# Mutating a minibinder against a bacterial nuclear transport factor 2 family protein

A phenylalanine in a loop marked the binding site on the target, a bacterial nuclear transport factor 2 family protein. The starting design, a 63-residue minibinder, laid one helix against this ring and a second along a nearby target helix. All structures and effects on binding were computed predictions, not measurements.

Target sequence: MTRAEQVGLAWEKAYMRGDYSSIEELLHPDYICFDHRMGMEVDFEAEKSLVKTVSQFLTLSTLKILYENDDVMVGLVFSKYKEVPPRFMASMITGHFKDGKLFRNEIVREVLDYDPAETRDWNWEDYE

Starting binder: MSKNLTKEEKLIEQLKKLAFRTIYTLDYIADNYKDKEEKKKAFKTLIKVLEEEKEEIEKEAKQ

Computed backbone of the complex, before any changes:
Amino acid sequence: MTRAEQVGLAWEKAYMRGDYSSIEELLHPDYICFDHRMGMEVDFEAEKSLVKTVSQFLTLSTLKILYENDDVMVGLVFSKYKEVPPRFMASMITGHFKDGKLFRNEIVREVLDYDPAETRDWNWEDYE
Amino acid sequence: MSKNLTKEEKLIEQLKKLAFRTIYTLDYIADNYKDKEEKKKAFKTLIKVLEEEKEEIEKEAKQ
């Protein structure tokens, strides 16, 4: 299992299981998230507060690792917000490593006007 | 068994409303605050308010 795959699984545990221990072990002490939708940095405690608030009411697809090396990872993930009608989002995530730990996470996210599962060979029930 | 779920269903519904209000407020801040320092203040306020509201919802559900 690669470092990027470990990061993806650690965030999956946080979102879907409420277990933050795995991601906390992978973070550099100076970890910061940059949210390109907001145009601002978000520290881990604020990020965790947001995740804890919304996670029960969304479903995440698996983070697909598109690229990784010792310094960086790039992944794509989809989310379904359990509204009526549902709201869908795509997120491109770039993670930067320092000393083998996730040092900086950059998120580009976009609200979708279509269901991403309809163009793929998976379905939301696989991740619920 | 189903009558006990009514209290839990009320808790879940209030938490769901908070979750989506939080998401919509993030979008509102991103779209409507152009000054970076004002945006940071609005975001910090959102985090504080969501944590306070979540605590209050959970406290009320225990009664």
């Amino acid at each position: 299992m690669t470092r990027a795959e470990q990061v993806g699984l650690a965030w999956e545990k946080a979102y879907m299981r409420g277990d933050y221990s795995s991601i906390e072990e992978l973070l550099h002490p100076d970890y910061i998230c940059f949210d390109h939708r907001m145009g601002m940095e978000v520290d881990f405690e604020a990020e965790k507060s947001l995740v804890k608030t919304v996670s029960q009411f969304l479903t995440l697809s698996t983070l697909k690792i598109l690229y990784e090396n010792d310094d960086v990872m790039v992944g794509l993930v989809f989310s379904k917000y359990k509204e009526v009608p549902p709201r869908f989002m795509a997120s491109m995530i770039t993670g930067h490593f320092k000393d083998g730990k996730l040092f900086r996470n950059e998120i580009v996210r976009e609200v979708l006007d279509y269901d991403p599962a309809e163009t793929r060979d998976w379905n939301w029930e696989d991740y619920e | 068994m189903s009558k006990n779920l009514t209290k839990e269903e009320k808790l879940i519904e209030q938490l769901k409303k908070l979750a989506f209000r939080t998401i919509y407020t993030l979008d509102y801040i991103a779209d409507n605050y152009k000054d970076k320092e004002e945006k940071k203040k609005a975001f910090k306020t959102l985090i504080k308010v969501l944590e306070e509201e979540k605590e209050e919802i959970e406290k009320e559900a225990k009664q």

Each variant was made from the parent sequence, meaning the best design at that point, and compared with it.

## 1. L15V/K16T

After L15V/K16T, the predicted interface was far less stable. In the binder's first helix, Leu15 and Lys16 had both rested against target Phe57, and Lys16 had hydrogen-bonded to the backbone of target Lys82. The variant could not be placed reliably. Shorter, β-branched residues may have lost reach or weakened the helix, but neither mutation was isolated.

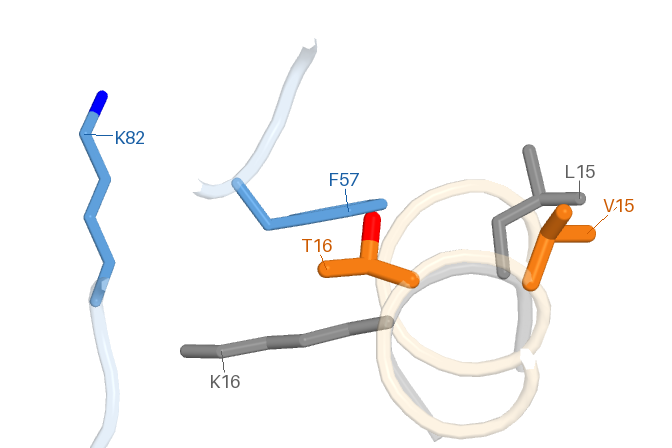
L15V/K16T overlaid on the parent's pose, with old side chains gray, new ones orange, and target Phe57 and Lys82 blue. The close-ups each come from a single predicted structure, whose polar contacts are dashed; the text follows the consensus of the predictions, so the two can differ.

## 2. A19Q

A19Q was classed by prediction as strongly affinity-reducing. Ala19, in the binder's first helix, had nestled among target Thr53, Val54 and Phe57. No dependable complex emerged with glutamine, which was probably too large and polar for that space.

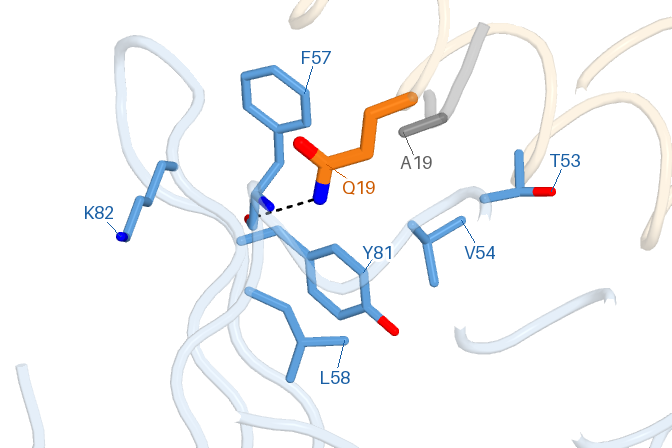
A19Q among target Thr53, Val54, Phe57 and Tyr81.

## 3. I12M/D31I/E51Q

For I12M/D31I/E51Q, weaker binding was computed. Binder Met12 still touched target Phe57, and binder Gln51 kept the hydrogen bond to target Ser49 while losing the packing there. Binder Ile31 gave up the salt bridge to target Arg37, a plausible cause that this variant could not separate from the other changes.

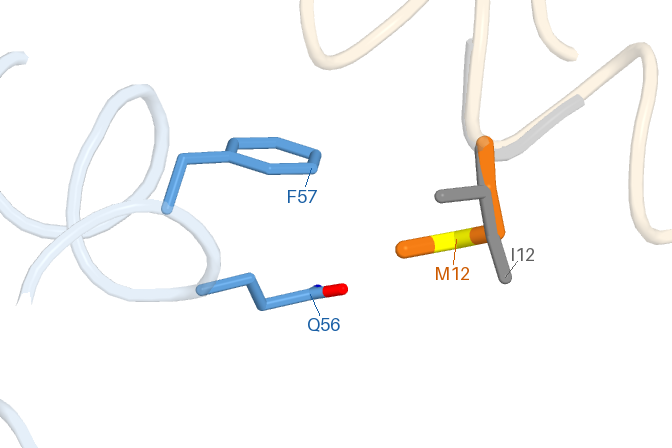
I12M beside target Gln56 and Phe57.

## 4. L18F/Y24L/I29T

Modelled with the target, L18F/Y24L/I29T was seemingly a much weaker binder. Along the binder's first helix, Leu18 had met target Thr53, Tyr24 had hydrogen-bonded to target Glu83, and Ile29 had leaned on target Met38. The variant's placement was uncertain, so crowding, a missing hydroxyl and reduced nonpolar contact all remained possible causes.

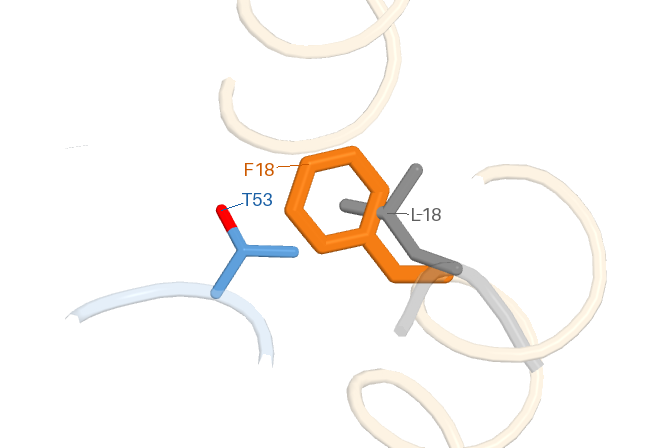
L18F overlaid on the parent's pose, beside target Thr53.

## 5. D31Y

With D31Y, the modelled complex seemed more loosely bound. Binder Tyr31 lay against target Arg37 and hydrogen-bonded to it, where aspartate had formed a salt bridge. A neutral ring apparently could not replace the charge pairing.

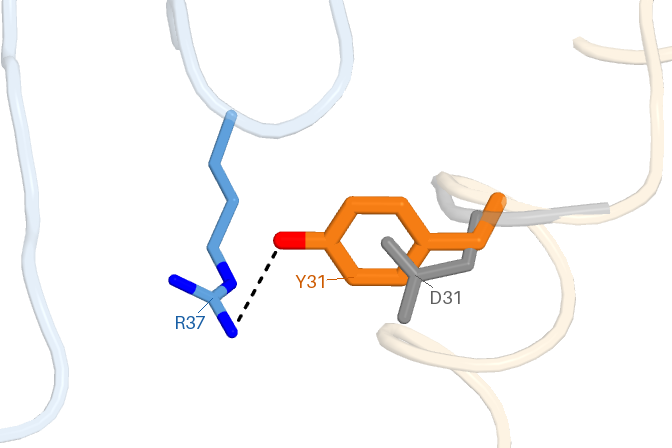
D31Y beside target Arg37.

## 6. D31E

The computed interface after D31E was plausibly less stable. Binder Glu31 kept the negative charge but held no lasting contact with target Arg37, and binder Ala30 also parted from that arginine. The salt bridge therefore seemed to depend on aspartate's shorter length as well as its charge.

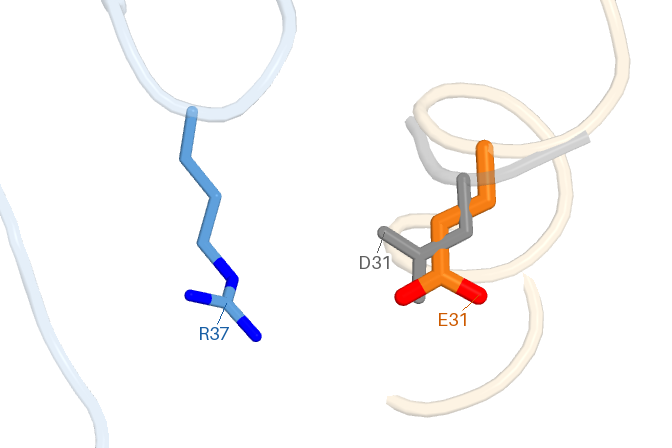
D31E next to target Arg37.

## 7. L15G

The predicted class for L15G was affinity-reducing. Binder Gly15 only grazed target Phe57, and binder Lys16 lost its hydrogen bond to the target Lys82 backbone. New hydrogen bonds from binder Lys54 to target Ser49 and Thr53 did not compensate. Glycine probably left the ring less covered and the helix more flexible.

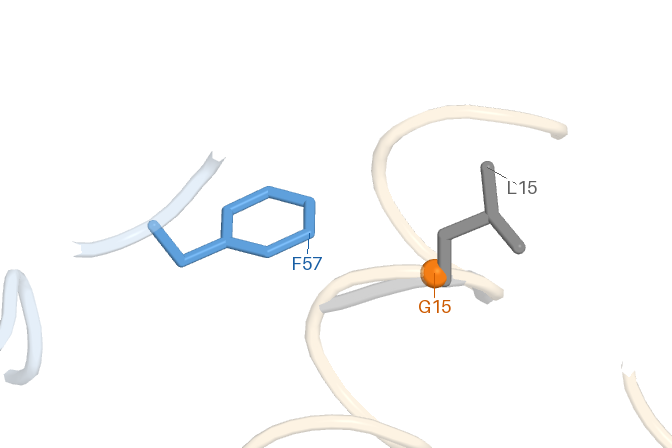
L15G beside target Phe57.

## 8. D27E

For D27E, tighter binding was computed. In the binder's first helix, Asp27 had formed salt bridges with target Arg37 and Arg87, whereas Glu27 paired with Arg87 alone. The extra methylene may have allowed better geometry, although the contacts did not establish this. The variant became the parent sequence.

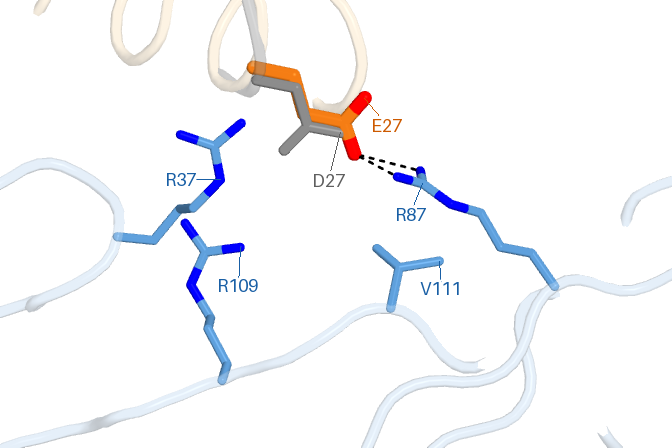
D27E with target Arg37, Arg87, Arg109 and Val111.

## 9. I12Y

The I12Y variant was seemingly a stronger binder in the modelled complex. Binder Ile12 had touched only target Phe57, while Tyr12 also reached target Gln56. The broad aromatic ring likely covered this loop better. I12Y joined D27E in the parent sequence.

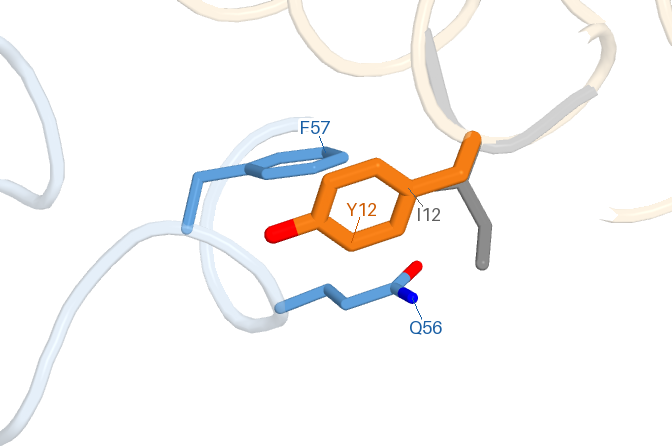
I12Y beside target Gln56 and Phe57.

## 10. K54R

With K54R, the predicted complex seemed about as tightly bound as before. Lys54, in the binder's second helix, had only brushed target Lys52 and Thr53. Arginine hydrogen-bonded to Thr53 and the backbone of target Ser49, perhaps gaining little over bonds to water. The mutation was not kept.

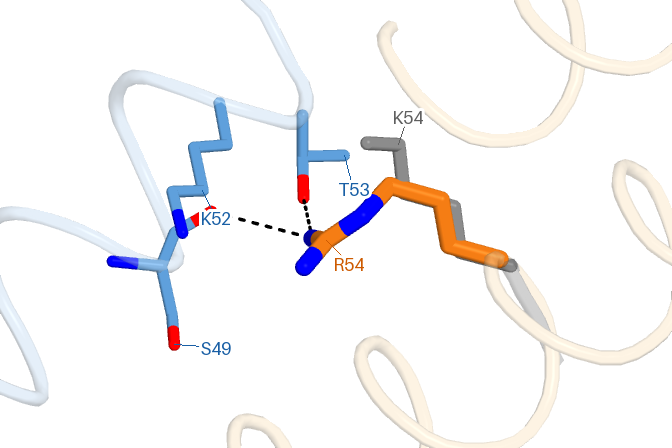
K54R near target Ser49, Lys52 and Thr53.

## 11. T45D/L50I/E53A

After T45D/L50I/E53A, the modelled interface was roughly as stable as the parent's. Binder positions 45 and 53 had no persistent target contact before or after. Binder Ile50 met target Thr53 where leucine had met Ser49, while binder Ala19 and Glu51 lost their packing against Thr53 and Ser49, respectively. These shifts may have cancelled out, and the parent sequence stayed.

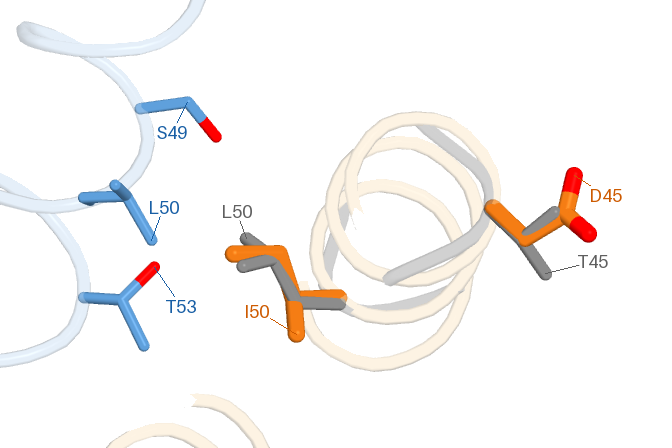
L50I and T45D, with target Ser49, Leu50 and Thr53.

## 12. I23V/L26R

I23V/L26R was predicted to be strongly affinity-reducing. Binder Val23 still touched target Tyr81 but no longer reached Val54. Binder Arg26 kept the contact with target Met38 while bringing positive charge near target Arg109, and binder Glu27 switched from target Arg87 to Arg37 and Arg109. Lost nonpolar packing, rearranged charges or both could have been responsible.

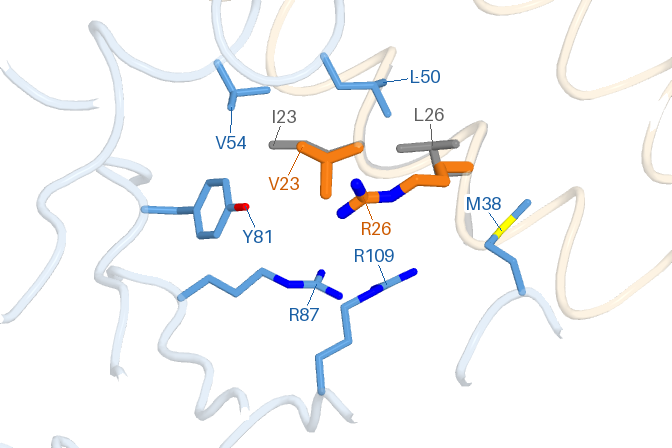
I23V/L26R among target Met38, Val54, Tyr81, Arg87 and Arg109.

## 13. L26M/I47W

L26M/I47W was computed to bind much more weakly. Binder Met26 touched target Leu50 as well as Met38. In the binder's second helix, Trp47 exchanged target Leu50 for Met38 and stayed against Ala46, adding a hydrogen bond to its backbone. Binder Ile29 and Ala30 lost target Met38, and binder Leu18 lost target Thr53, suggesting that added bulk had displaced the first helix.

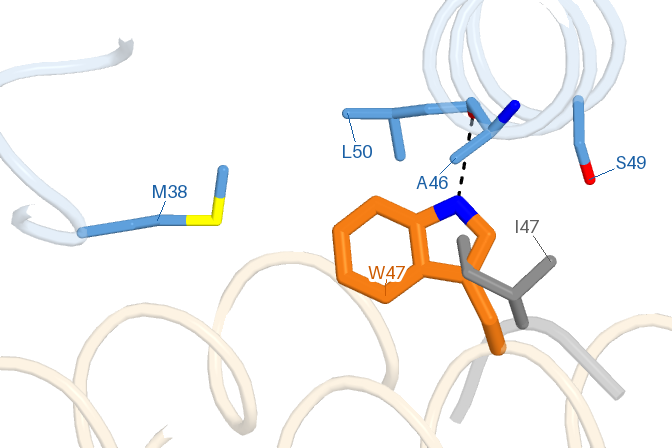
I47W among target Met38, Ala46, Ser49 and Leu50.

## 14. L15R/K54R

Modelled in complex, L15R/K54R appeared to be a stronger binder. Binder Arg15 lay against target Phe57, as leucine had. Binder Arg54 again hydrogen-bonded to target Ser49 and Thr53, and touched target Lys52 despite their like charges. Binder Lys40 gained target Met40, while binder Lys16 lost its bond to target Lys82 and binder Ala19 left target Thr53.

Since K54R alone had been neutral, the gain probably required L15R, perhaps through a cation–π interaction with the ring. Both mutations entered the parent sequence.

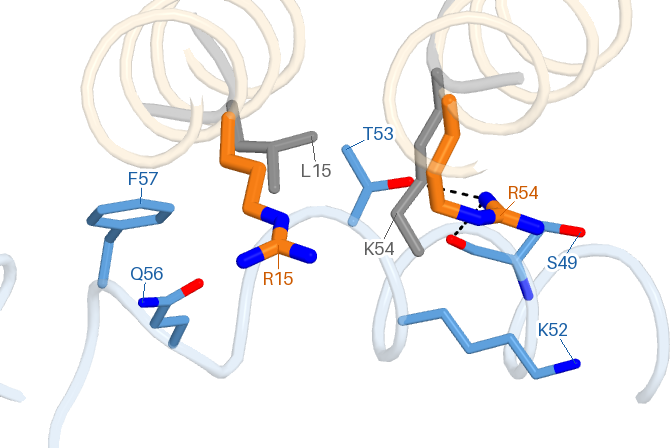
L15R/K54R with target Ser49, Lys52, Thr53, Gln56 and Phe57.

## 15. K16R/L50I/E51N

With K16R/L50I/E51N, the computed complex seemed more tightly bound. Binder Arg16 stayed on target Phe57 and restored the hydrogen bond to the Lys82 backbone. Binder Ile50 extended its contact from target Ser49 to Leu50 and Thr53, while binder Asn51 retained only the hydrogen bond to Ser49.

Binder Thr22 and Ile47 gained target Val54 and Ser49, respectively, while binder Tyr12 and Lys40 lost target Gln56 and Met40. A closer fit along the target helix may have helped, but no single mutation could be credited. All three were carried forward.

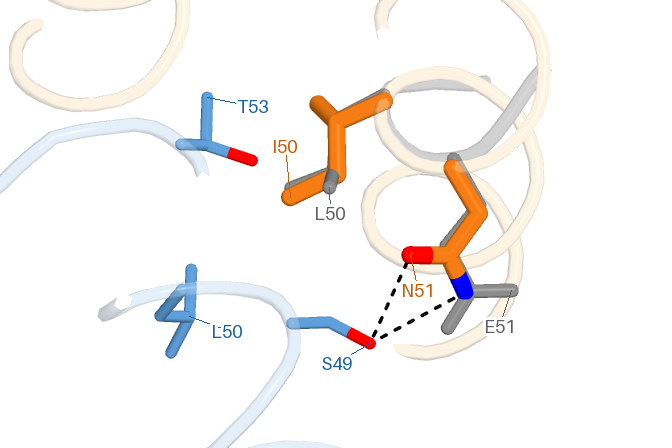
L50I and E51N beside target Ser49, Leu50 and Thr53.

## 16. E27V/I29S/R54L

The predicted interface after E27V/I29S/R54L was far less stable. In the parent, Glu27 had paired with target Arg87, Ile29 had touched target Met38, and Arg54 had hydrogen-bonded to target Ser49 and Thr53. Each replacement switched between polar and nonpolar chemistry, presumably undermining those contacts, but no trustworthy binding arrangement was found.

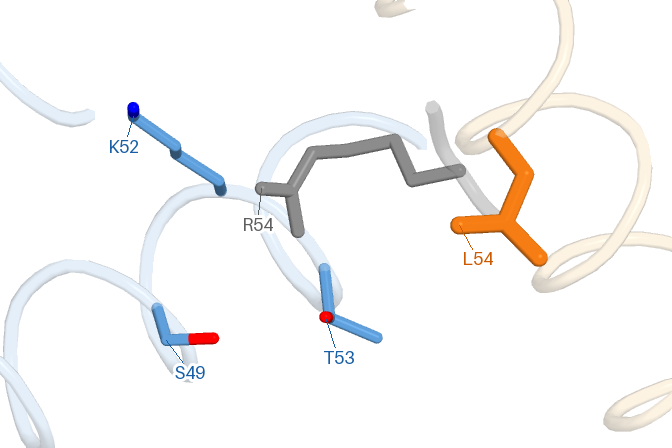
R54L near target Ser49, Lys52 and Thr53.

## 17. L26K

The prediction classed L26K as roughly affinity-neutral. Binder Lys26 kept leucine's contact with target Met38, reached target Leu50 and formed a salt bridge with target Asp35. Binder Thr22 and Phe43 gained target Thr53 and Met38, respectively. Repulsion from nearby target Arg109 may have offset these additions, and leucine was retained.

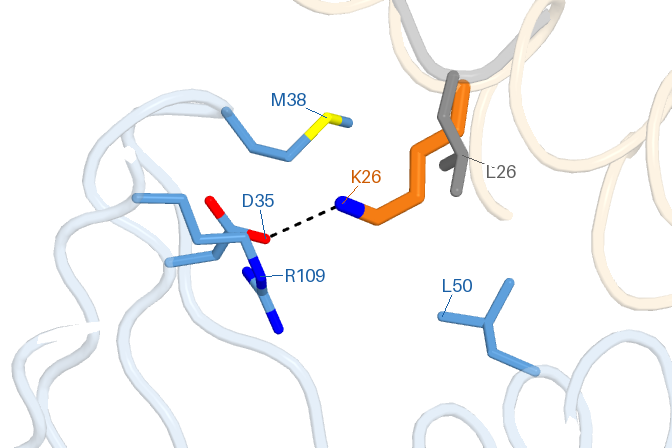
L26K among target Asp35, Met38, Leu50 and Arg109.

## 18. N51T

For N51T, the computed binding was essentially unaltered. Binder Thr51 preserved the hydrogen bond to target Ser49. Binder Arg54 gained a further bond to that serine, while binder Ile47 and Ile50 drew away from it. Either small polar side chain seemed adequate, and the parent sequence stayed.

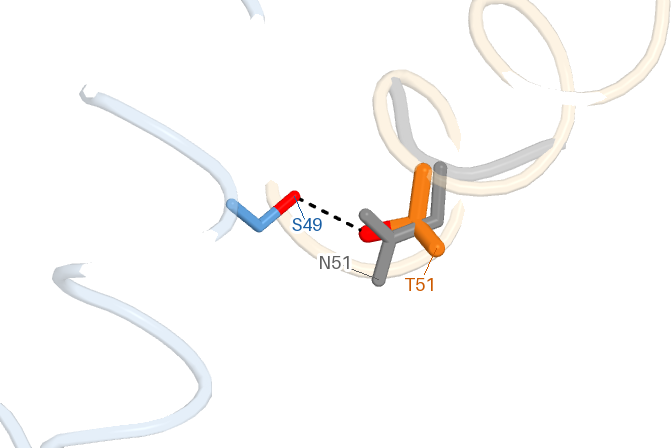
N51T beside target Ser49.

## The final design

Variant 15 was the best overall, carrying I12Y/L15R/K16R/D27E/L50I/E51N/K54R. It was predicted to bind far better than the starting design, with a confidently modelled interface.

Final binder: MSKNLTKEEKLYEQRRKLAFRTIYTLEYIADNYKDKEEKKKAFKTLIKVINEEREEIEKEAKQ

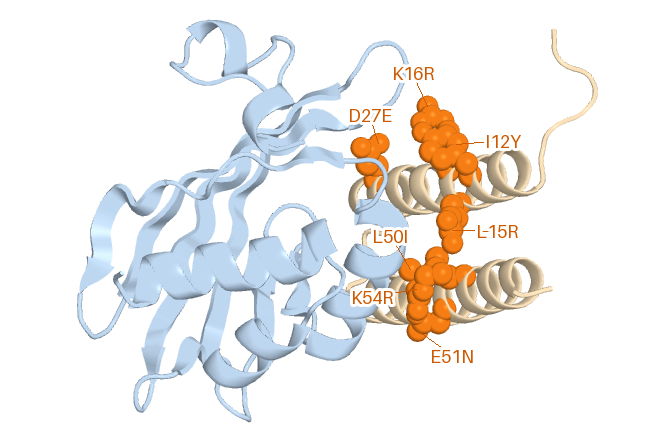
The whole final complex, with the target pale blue, the binder pale orange, and side chains that differ from the start as orange spheres.

## What this target wants from a binder

Around target Phe57, the predictions favored large side chains flanking a small one: tyrosine at binder position 12, arginines at 15 and 16, and alanine at 19. Glycine at 15 was disfavored, and glutamine at 19 strongly so.

Opposite target Arg87 and Arg37, they favored acids of particular lengths, glutamate at binder position 27 and aspartate at 31. The same Asp-to-Glu mutation helped at 27 and hurt at 31.

Across the middle of the site, the best models kept nonpolar binder residues Leu18, Ile23, Ile29 and Ile47, along with Tyr24 for its hydrogen bond to target Glu83. These were changed only in combinations, so their individual importance remained uncertain. Binder Phe20 and Phe43 made broad contacts but were never varied. Binder position 26 accepted leucine or lysine against target Met38.

Along target Ser49 to Thr53, the favored design had isoleucine at binder position 50, a small hydrogen-bonding residue at 51 and arginine at 54, although extra hydrogen bonds alone brought no clear predicted gain. The predictions argued against combinations that crowded or trimmed the nonpolar middle, or that put hydrophobic side chains in place of the acids facing the target's arginines.